# Antibody recognition of a Cystobacterineae serine/threonine protein kinase

The target is a serine/threonine protein kinase from Cystobacterineae, possibly a single domain of it.

Target sequence: MFVGESAWVVLDANQTSTSPVTLYEGNIESILEEDLGLLEAPARLYGRVWTSGPQAIIRYYSAQPMNGGDQVPICAVARLGLGQLRKRPESKPGTAIVDSPHAGVYIVNEFR

Starting antibody Fv, numbered sequentially along each chain: VH: EVQLQQSGPELVKPGASVKISCKASGYSSFNDYVNWMKQSPEKSLEWIGEINITSGSTTDNQKFKAKATLTVDKSSSTAYMQLKSLTSEDSAVYYCARDDLAYWGQGTSVTVSS VL: DIVLTQSPASLAVSLGQRATISCRASESLTNMFDVELQWYQQKPGQPPKVLIYAGDKLQSGVPARFSGSGSGTDFSLNIHPVEEDDIAMYFCQQSYSYPRTFGGGTKLEIK

Computed backbone of the complex, before any changes:
């Protein structure tokens, strides 16, 4: 676990209640379901998905506060506890089929 | 805090089946998967498989696919593992775990004796 | 399946000194940016308890005298200073791919 703050998110703003969810390589918008530090739900998180490895990775680089704030820079990752986002074996190249539309988002100090 | 409670010890005869339960409480996990492990005396742990308690979807270790069946009762948030056609080689402690093996149940001892 | 080989199988260390346990993976455990390797402590009659995740990250509630290092295929768990409470078995475990696999374990004793 990294230091500090975590919260529930909906992984893909376009697939909020779908199960399973197909994530695509490239940009993604997630929605906070809980406050993440000073970011109040349902703030929108902007990130990128990587699907080429055995598990999917999402890094978030900015957030849009709901109803009027400027975008703010963040460094956060999506995880399922100790591990990354699981993908189903039938995922096609450039995709990651995940079982749940929900995951944890975790603040990190910086990307490595 | 996630707490996992497993069903009690089993003493059974060869050829029988057992069904082990694993119930989560105090649940605030971002992870809906329950994992199952086998630990034989003097051996390392072996991963049996996992089940998503929301969808019922499983990923099984092929080594255990004929031996173990994973199921879930969503209403009680209880995961189950059924072991069938038991032999002495199945005698072990079986664990459930959550959050990618961060939180483990207390273990269920299964002893198969003739 | 990814094989994890731990060494040594048994280790005796004086109180206050450093214990170092190695884990070698048959394949790289790096998924893009992160290592997918955990370290666990297991005392007799108890389930394993996670100490380190993602190679070097300390689990909440675990004393800072535990640390993890390594990359690719070679990983170490360090315990410094060793205390009486550290007598246990230690396992590495990979979450890079399926099936999940564990190392064979290392028994730590106080000499």

All structures and effects on binding described here are computational predictions, not measurements.

## CDR-H1 and the surrounding loops

The first mutant combines heavy-chain F30K/S57H with light-chain F33G. Heavy-chain Phe30 lies against a target patch including Trp8 and Tyr106, Ser57 has no steady partner, and light-chain Phe33 rests on the target's Trp50, Ile57 and Arg59. The calculation favors the mutant, which becomes the working design. Lys30 packs on target Trp8 and His102 and forms a salt bridge with target Glu33, His57 hydrogen-bonds to target Arg88, and Gly33 only grazes Arg112. The new polar pairings may explain the gain, but no substitution is isolated.

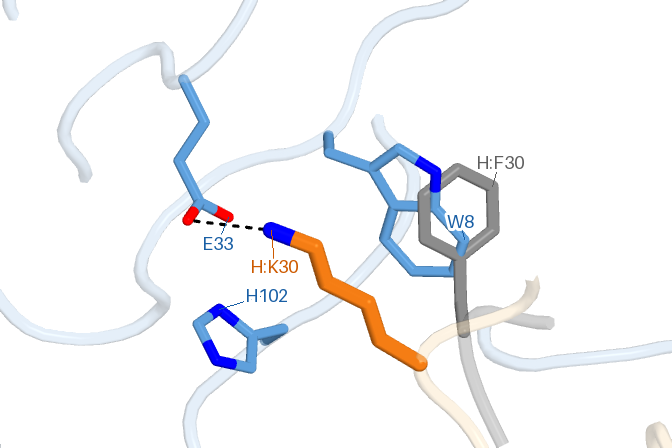
Heavy-chain F30K near target Trp8, Glu33 and His102, with the old binder laid onto the new pose (old side chain gray, new orange, target residues blue). Here and below, any dashes link polar atoms that lie close in one sampled model; only those that persist from model to model count as bonds in the text.

Heavy-chain S55T adds a methyl group to a CDR-H2 serine with no steady target contact. The calculation is indifferent, and Ser55 stays. Thr55 hydrogen-bonds to target Asp99, but such a bond may do little more than replace one to water.

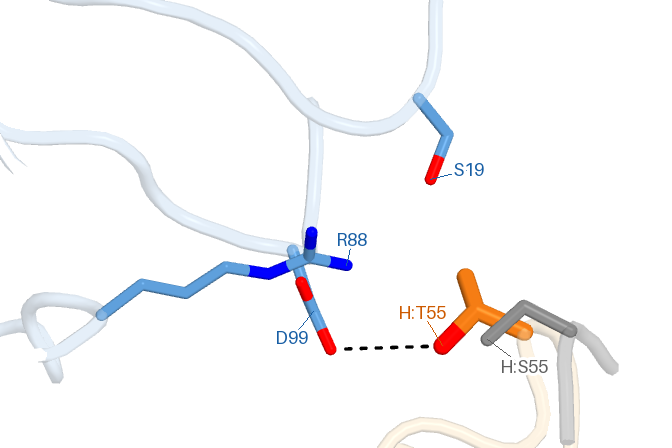
Heavy-chain S55T with target Ser19, Arg88 and Asp99.

Heavy-chain T59L/D100E comes with light-chain Q38V/Y53F. In CDR-H3, Asp100 hydrogen-bonds to the backbone of target Leu82 and Gly83 and pairs with Arg86. Light-chain Gln38 and Tyr53 touch Leu82, while heavy-chain Thr59 has no steady partner. This mutant underperforms in silico. Leu59 reaches target Pro89 and Phe53 stays on Leu82, but Val38 loses contact and Glu100 only packs. The longer acid may fit this loop poorly.

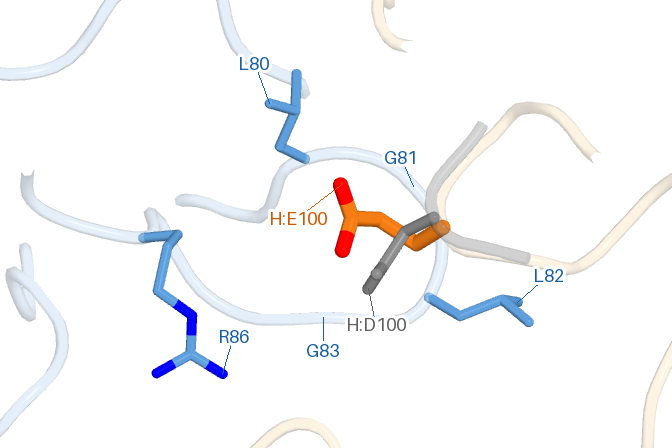
Heavy-chain D100E with target Leu80 through Gly83 and Arg86.

Light-chain G33Y puts a ring in CDR-L1, where glycine scarcely reaches target Arg112. It is disfavored by the calculation. Tyr33 packs on target Val77, away from the patch the original phenylalanine covered, and light-chain Glu36 loses a hydrogen bond to the target's Gln84 backbone. The loop may need glycine's small size or flexibility in this pose.

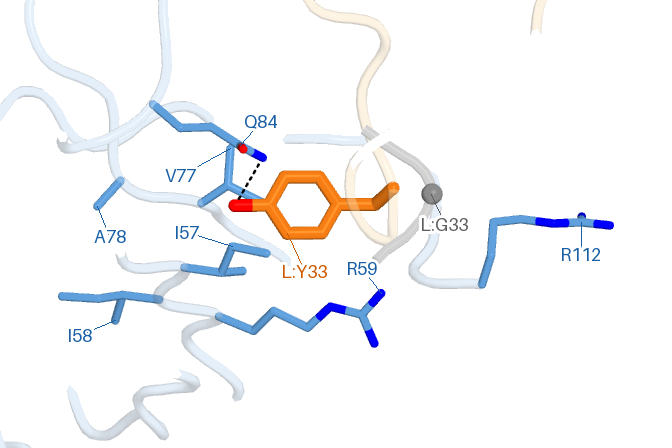
Light-chain G33Y with target Ile57, Arg59, Val77, Gln84 and Arg112.

Heavy-chain K30Y alters the lysine paired with target Glu33, alongside light-chain S95K/Y96S/Y98W in CDR-L3. There, Ser95 brushes the target, Tyr96 packs on target Pro54 and bonds to Gln55 through the backbone, and Tyr98 contacts Arg86. The combination underperforms in silico. Although Lys95 gains hydrogen bonds and Trp98 covers target Arg86 and Pro89, Ser96 hardly touches its partners, and heavy-chain positions 30 and 100 lose their salt bridges. These losses plausibly outweigh the gains.

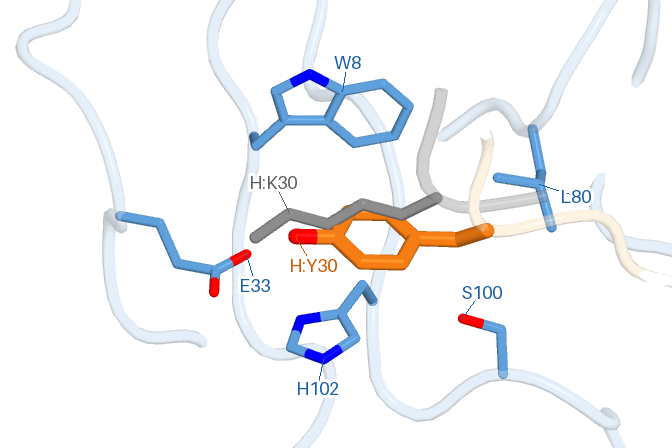
Heavy-chain K30Y with target Trp8, Glu33 and His102.

## Around target Leu80, Arg86 and Asp99

Heavy-chain N52W enlarges a CDR-H2 residue that only just reaches target Asp99. The mutant outperforms the working design in silico and replaces it. Trp52 packs on target Asp99 and Ser100, and light-chain Ser97 now meets Pro54. The broad indole probably fills space that asparagine left open, offsetting some lost light-chain hydrogen bonds.

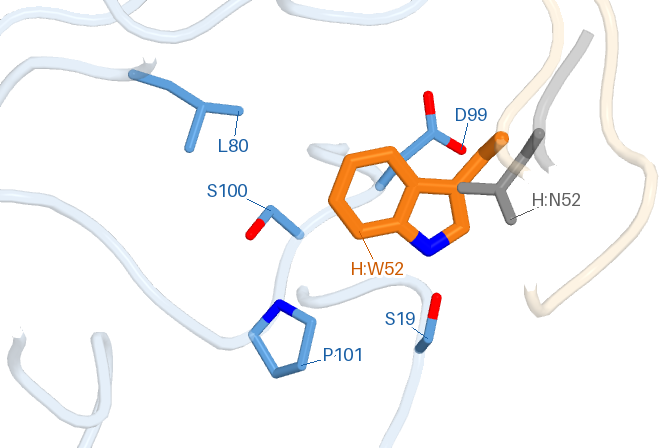
Heavy-chain N52W with target Leu80, Asp99, Ser100 and Pro101.

Heavy-chain N31L replaces a CDR-H1 asparagine lying on target Leu80. The computed result is essentially level, so Asn31 remains. Leucine makes the same contact while others are gained and lost elsewhere, suggesting that this spot does not require a hydrophobic partner.

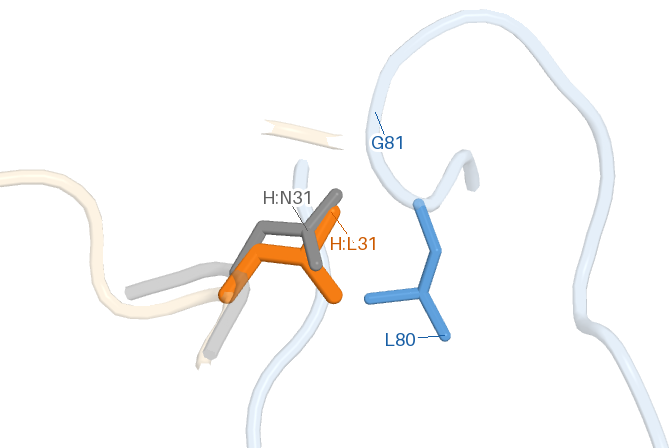
Heavy-chain N31L with target Leu80 and Gly81.

Next, heavy-chain N35T joins light-chain D34S/Y53T/Y96T. Asn35 and Asp34 graze target Arg86 and Gln84, respectively, while Tyr53 packs on Leu82 and Tyr96 on Pro54. The calculation strongly disfavors this mutant. It yields no reliable model of the complex, so contacts cannot explain the result.

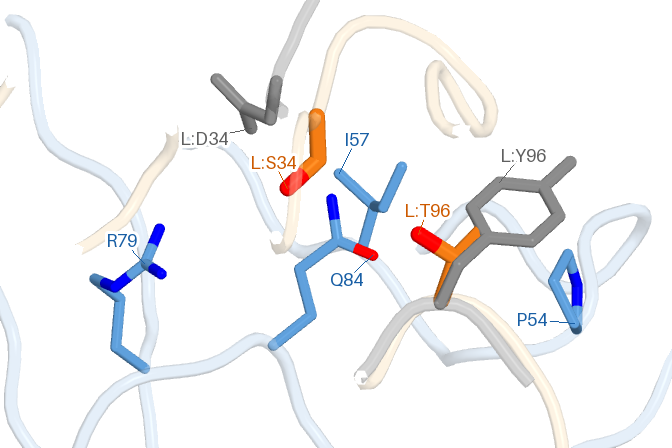
Light-chain Y96T/D34S near target Pro54, Ile57, Arg79 and Gln84, with the mutant laid onto the earlier design's pose.

Heavy-chain K30V/Y33M/H57N is paired with light-chain Y98W. Lys30 holds its salt bridge, Tyr33 spans target Leu80, Arg86 and Asp99, His57 bonds to Arg88, and Tyr98 lies on Arg86 and Pro89. The mutant underperforms in silico. Val30 keeps its packing but cannot pair with target Glu33, Met33 has no steady contact, and Asn57 leaves Arg88. Trp98 gains a hydrogen bond to the target's Lys87 backbone, apparently too little to repay the polar contacts lost.

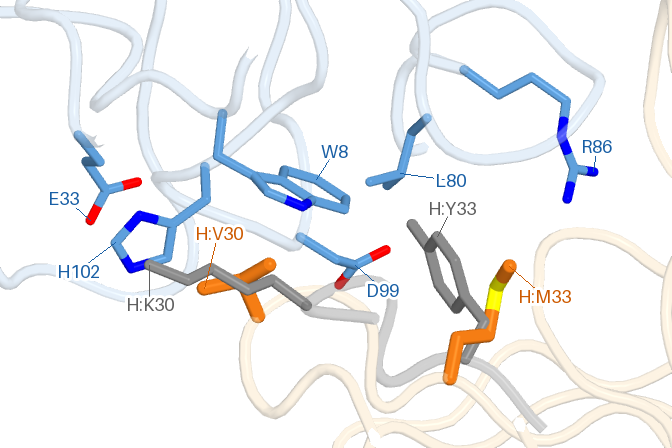
Heavy-chain K30V/Y33M with target Trp8, Glu33, Leu80, Arg86, Asp99 and His102.

Heavy-chain E50F/D99S and light-chain D34Y/R100L all remove charges. Glu50 forms a salt bridge with target Arg86, light-chain Arg100 sits near that same positive side chain, and both aspartates touch the target only lightly. The mutant underperforms by a wide margin in silico. The pose changes, with Phe50 on target Leu80 and Gly81, Leu100 on Leu82, and Ser99 and Tyr34 unengaged. Losing the Glu50 anchor is a plausible, unproven cause.

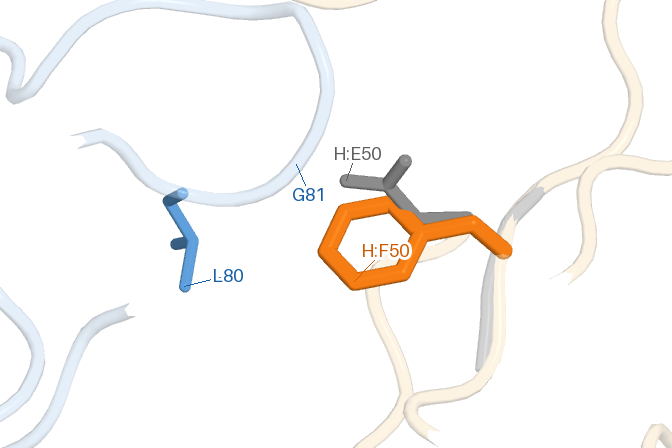
Heavy-chain E50F with target Leu80 and Gly81, the old binder laid onto the new pose.

## The light-chain surface and its heavy-chain neighbors

Heavy-chain H57S restores serine opposite target Arg88, together with light-chain N31D/M32L. Asn31 touches target Ile57 and bonds to Gln84, while Met32 packs on Trp50 and Ile57. The calculation finds little difference, and the working design stands. Ser57 hydrogen-bonds to target Arg88 and Asp99, Leu32 reproduces methionine's contacts, and Asp31 loses the Gln84 bond. The replacements seem largely to do the same jobs.

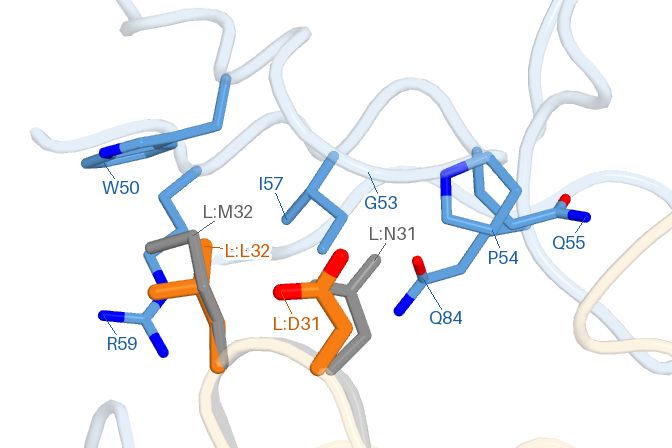
Light-chain M32L/N31D with target Trp50, Ile57, Arg59 and Gln84.

Light-chain Y53G strips away a framework side chain resting on target Leu82. The mutant performs about equally in silico and is not kept. The contact disappears, so the ring seems dispensable and its replacement is an unlikely explanation for the earlier setbacks.

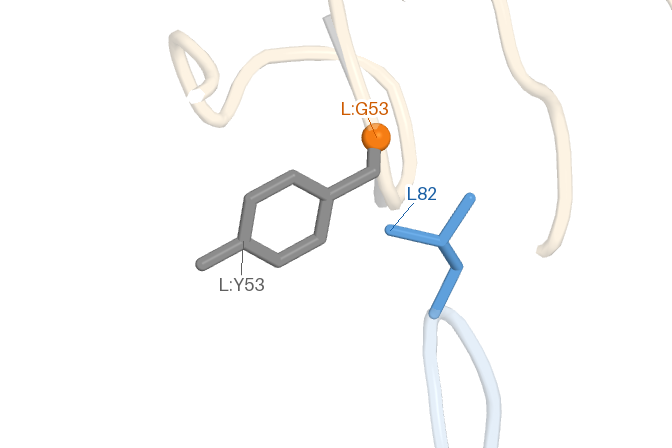
Light-chain Y53G with target Leu82.

Light-chain S97N changes a CDR-L3 serine lying against target Pro54. It is neutral in the calculation, and serine is retained. Asparagine packs on the same proline, whose ring offers the amide no hydrogen-bonding partner.

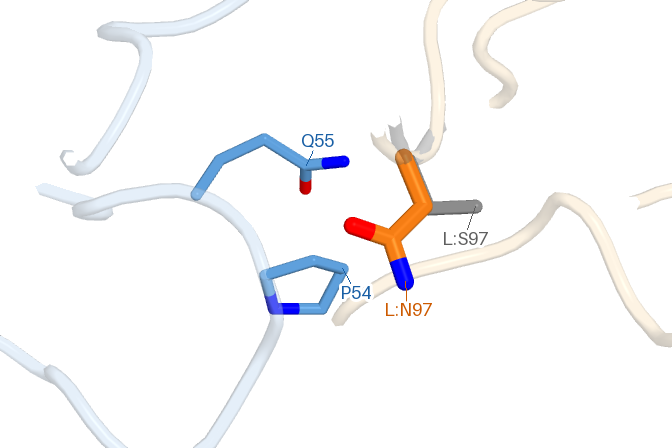
Light-chain S97N with target Pro54 and Gln55.

Heavy-chain N31S/N35R is combined with light-chain D34S/Y96I. Asn31 and Tyr96 pack on target Leu80 and Pro54, respectively, while Asn35 and Asp34 make only glancing contact. The result is heavily disfavored by the calculation. In an altered pose, Ser31 bonds to target Ser6 and Glu34, Arg35 bonds to the Gly81 backbone, Ser34 is unengaged, and Ile96 leaves Pro54. The long, positive Arg35 may be hard to accommodate near target Arg86, though the other substitutions could contribute.

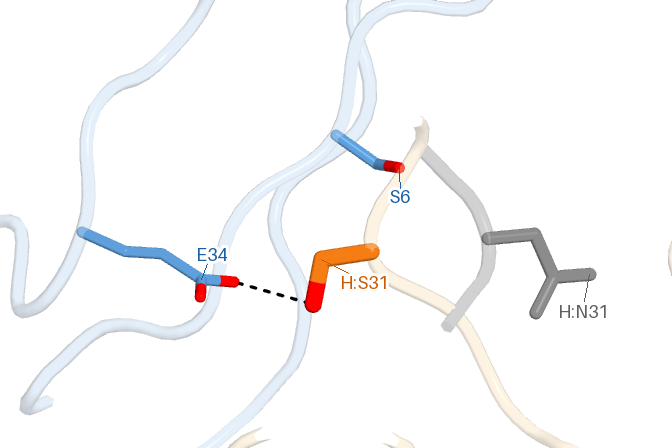
Heavy-chain N31S with target Ser6 and Glu34, the old binder laid onto the new pose.

Light-chain G33R/Y96F/S97P alters the glycine near target Arg112 and the two CDR-L3 residues on Pro54. This mutant underperforms markedly in silico. Arg33 reaches Arg112 and Phe96 still packs, but the backbone bond from position 96 to target Gln55 is gone. Pro97 loses contact, and light-chain Asn31 leaves target Ile57 and Gln84. Proline's rigidity and a large replacement for glycine may distort both loops.

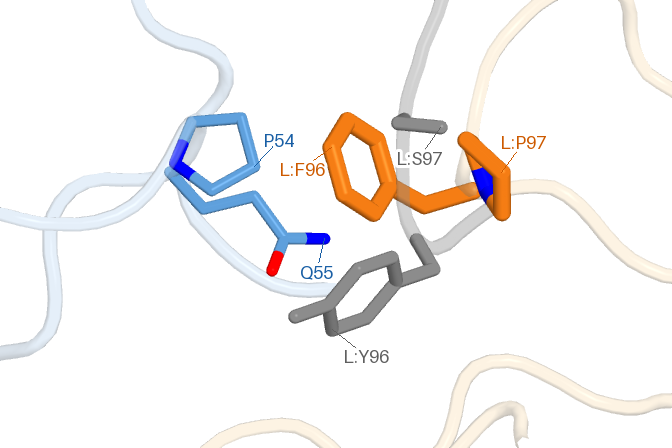
Light-chain Y96F/S97P with target Pro54 and Gln55.

Light-chain D56Y replaces the CDR-L2 aspartate that forms a salt bridge with target Arg112. The calculation shows no clear preference, so Asp56 stays. Tyrosine packs against the arginine and hydrogen-bonds to it, apparently an even trade.

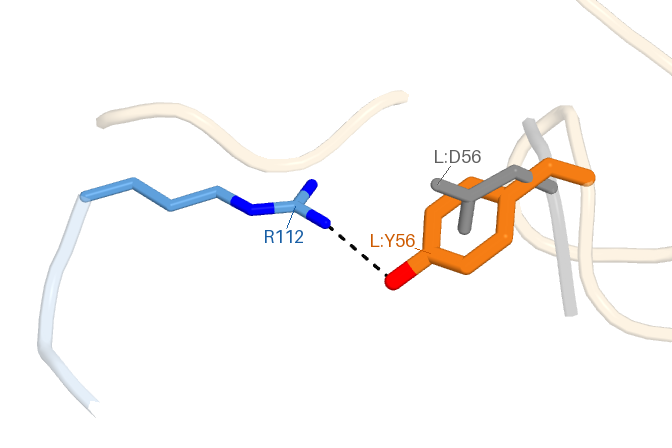
Light-chain D56Y with target Arg112.

Heavy-chain Y33E/D100S accompanies light-chain M32L/R100W. Tyr33, Asp100 and Arg100 all lie by target Arg86, offering a ring, a salt bridge and a like charge, respectively, while Met32 rests on Trp50 and Ile57. The calculation favors this mutant, and it becomes the working design. Heavy-chain Glu33 now pairs with Arg86, and heavy-chain Ser100 hydrogen-bonds to both Arg86 and the Leu80 backbone. Light-chain Trp100 and heavy-chain Trp52 pack on Arg86, and Leu32 adds packing on target Arg59. Replacing a repulsion with aromatic contact while keeping acids nearby probably suits the arginine, although individual contributions are unresolved.

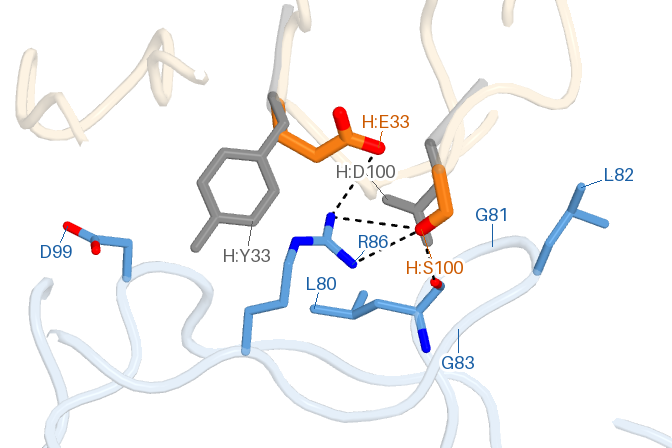
Heavy-chain D100S/Y33E with target Leu80 through Gly83, Arg86 and Asp99.

## What the target asks of a binder

The best design carries heavy-chain F30K/Y33E/N52W/S57H/D100S and light-chain M32L/F33G/R100W. It far outperforms the starting antibody in silico, with a confidently modelled interface.

Final sequence: VH: EVQLQQSGPELVKPGASVKISCKASGYSSKNDEVNWMKQSPEKSLEWIGEIWITSGHTTDNQKFKAKATLTVDKSSSTAYMQLKSLTSEDSAVYYCARDSLAYWGQGTSVTVSS VL: DIVLTQSPASLAVSLGQRATISCRASESLTNLGDVELQWYQQKPGQPPKVLIYAGDKLQSGVPARFSGSGSGTDFSLNIHPVEEDDIAMYFCQQSYSYPWTFGGGTKLEIK

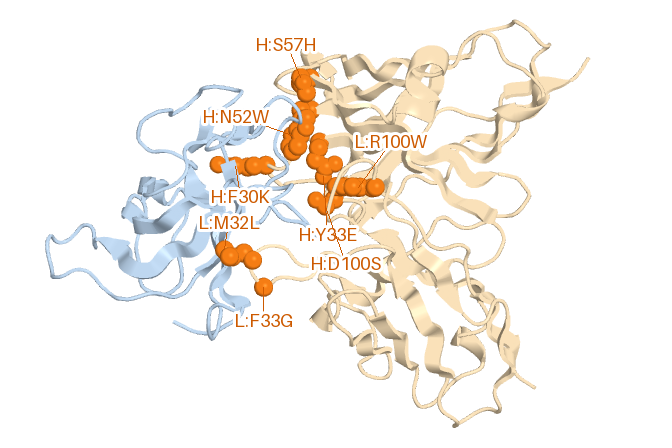
The final complex, with the target pale blue, the binder pale orange and side chains that differ from the start as orange spheres.

The predictions favor surrounding target Arg86 with acids at heavy-chain 33 and 50 and aromatic rings at heavy-chain 52 and light-chain 98 and 100. Heavy-chain Trp52, which also covers target Asp99 and Ser100, is the only gain demonstrated by a lone substitution. Beside it, the target's Leu80–Gly83 loop appears to suit a short hydrogen-bonding side chain at heavy-chain 100.

Farther out, the favored designs have heavy-chain Lys30 against target Trp8 and Glu33, and a hydrogen-bonding residue at heavy-chain 57 near Arg88. They place methionine or leucine at light-chain 32 against Trp50 and Ile57, glycine at light-chain 33, and light-chain Tyr96 on Pro54. Heavy-chain 31 and 55 and light-chain 53, 56 and 97 each tolerate the single substitution tested.

The predictions argue most directly against tyrosine at light-chain 33. They also advise caution in replacing heavy-chain Lys30, Asn35 or Glu50 and light-chain Asp34 or Tyr96, or in introducing heavy-chain Glu100 or light-chain Pro97, although that evidence comes only from combined substitutions.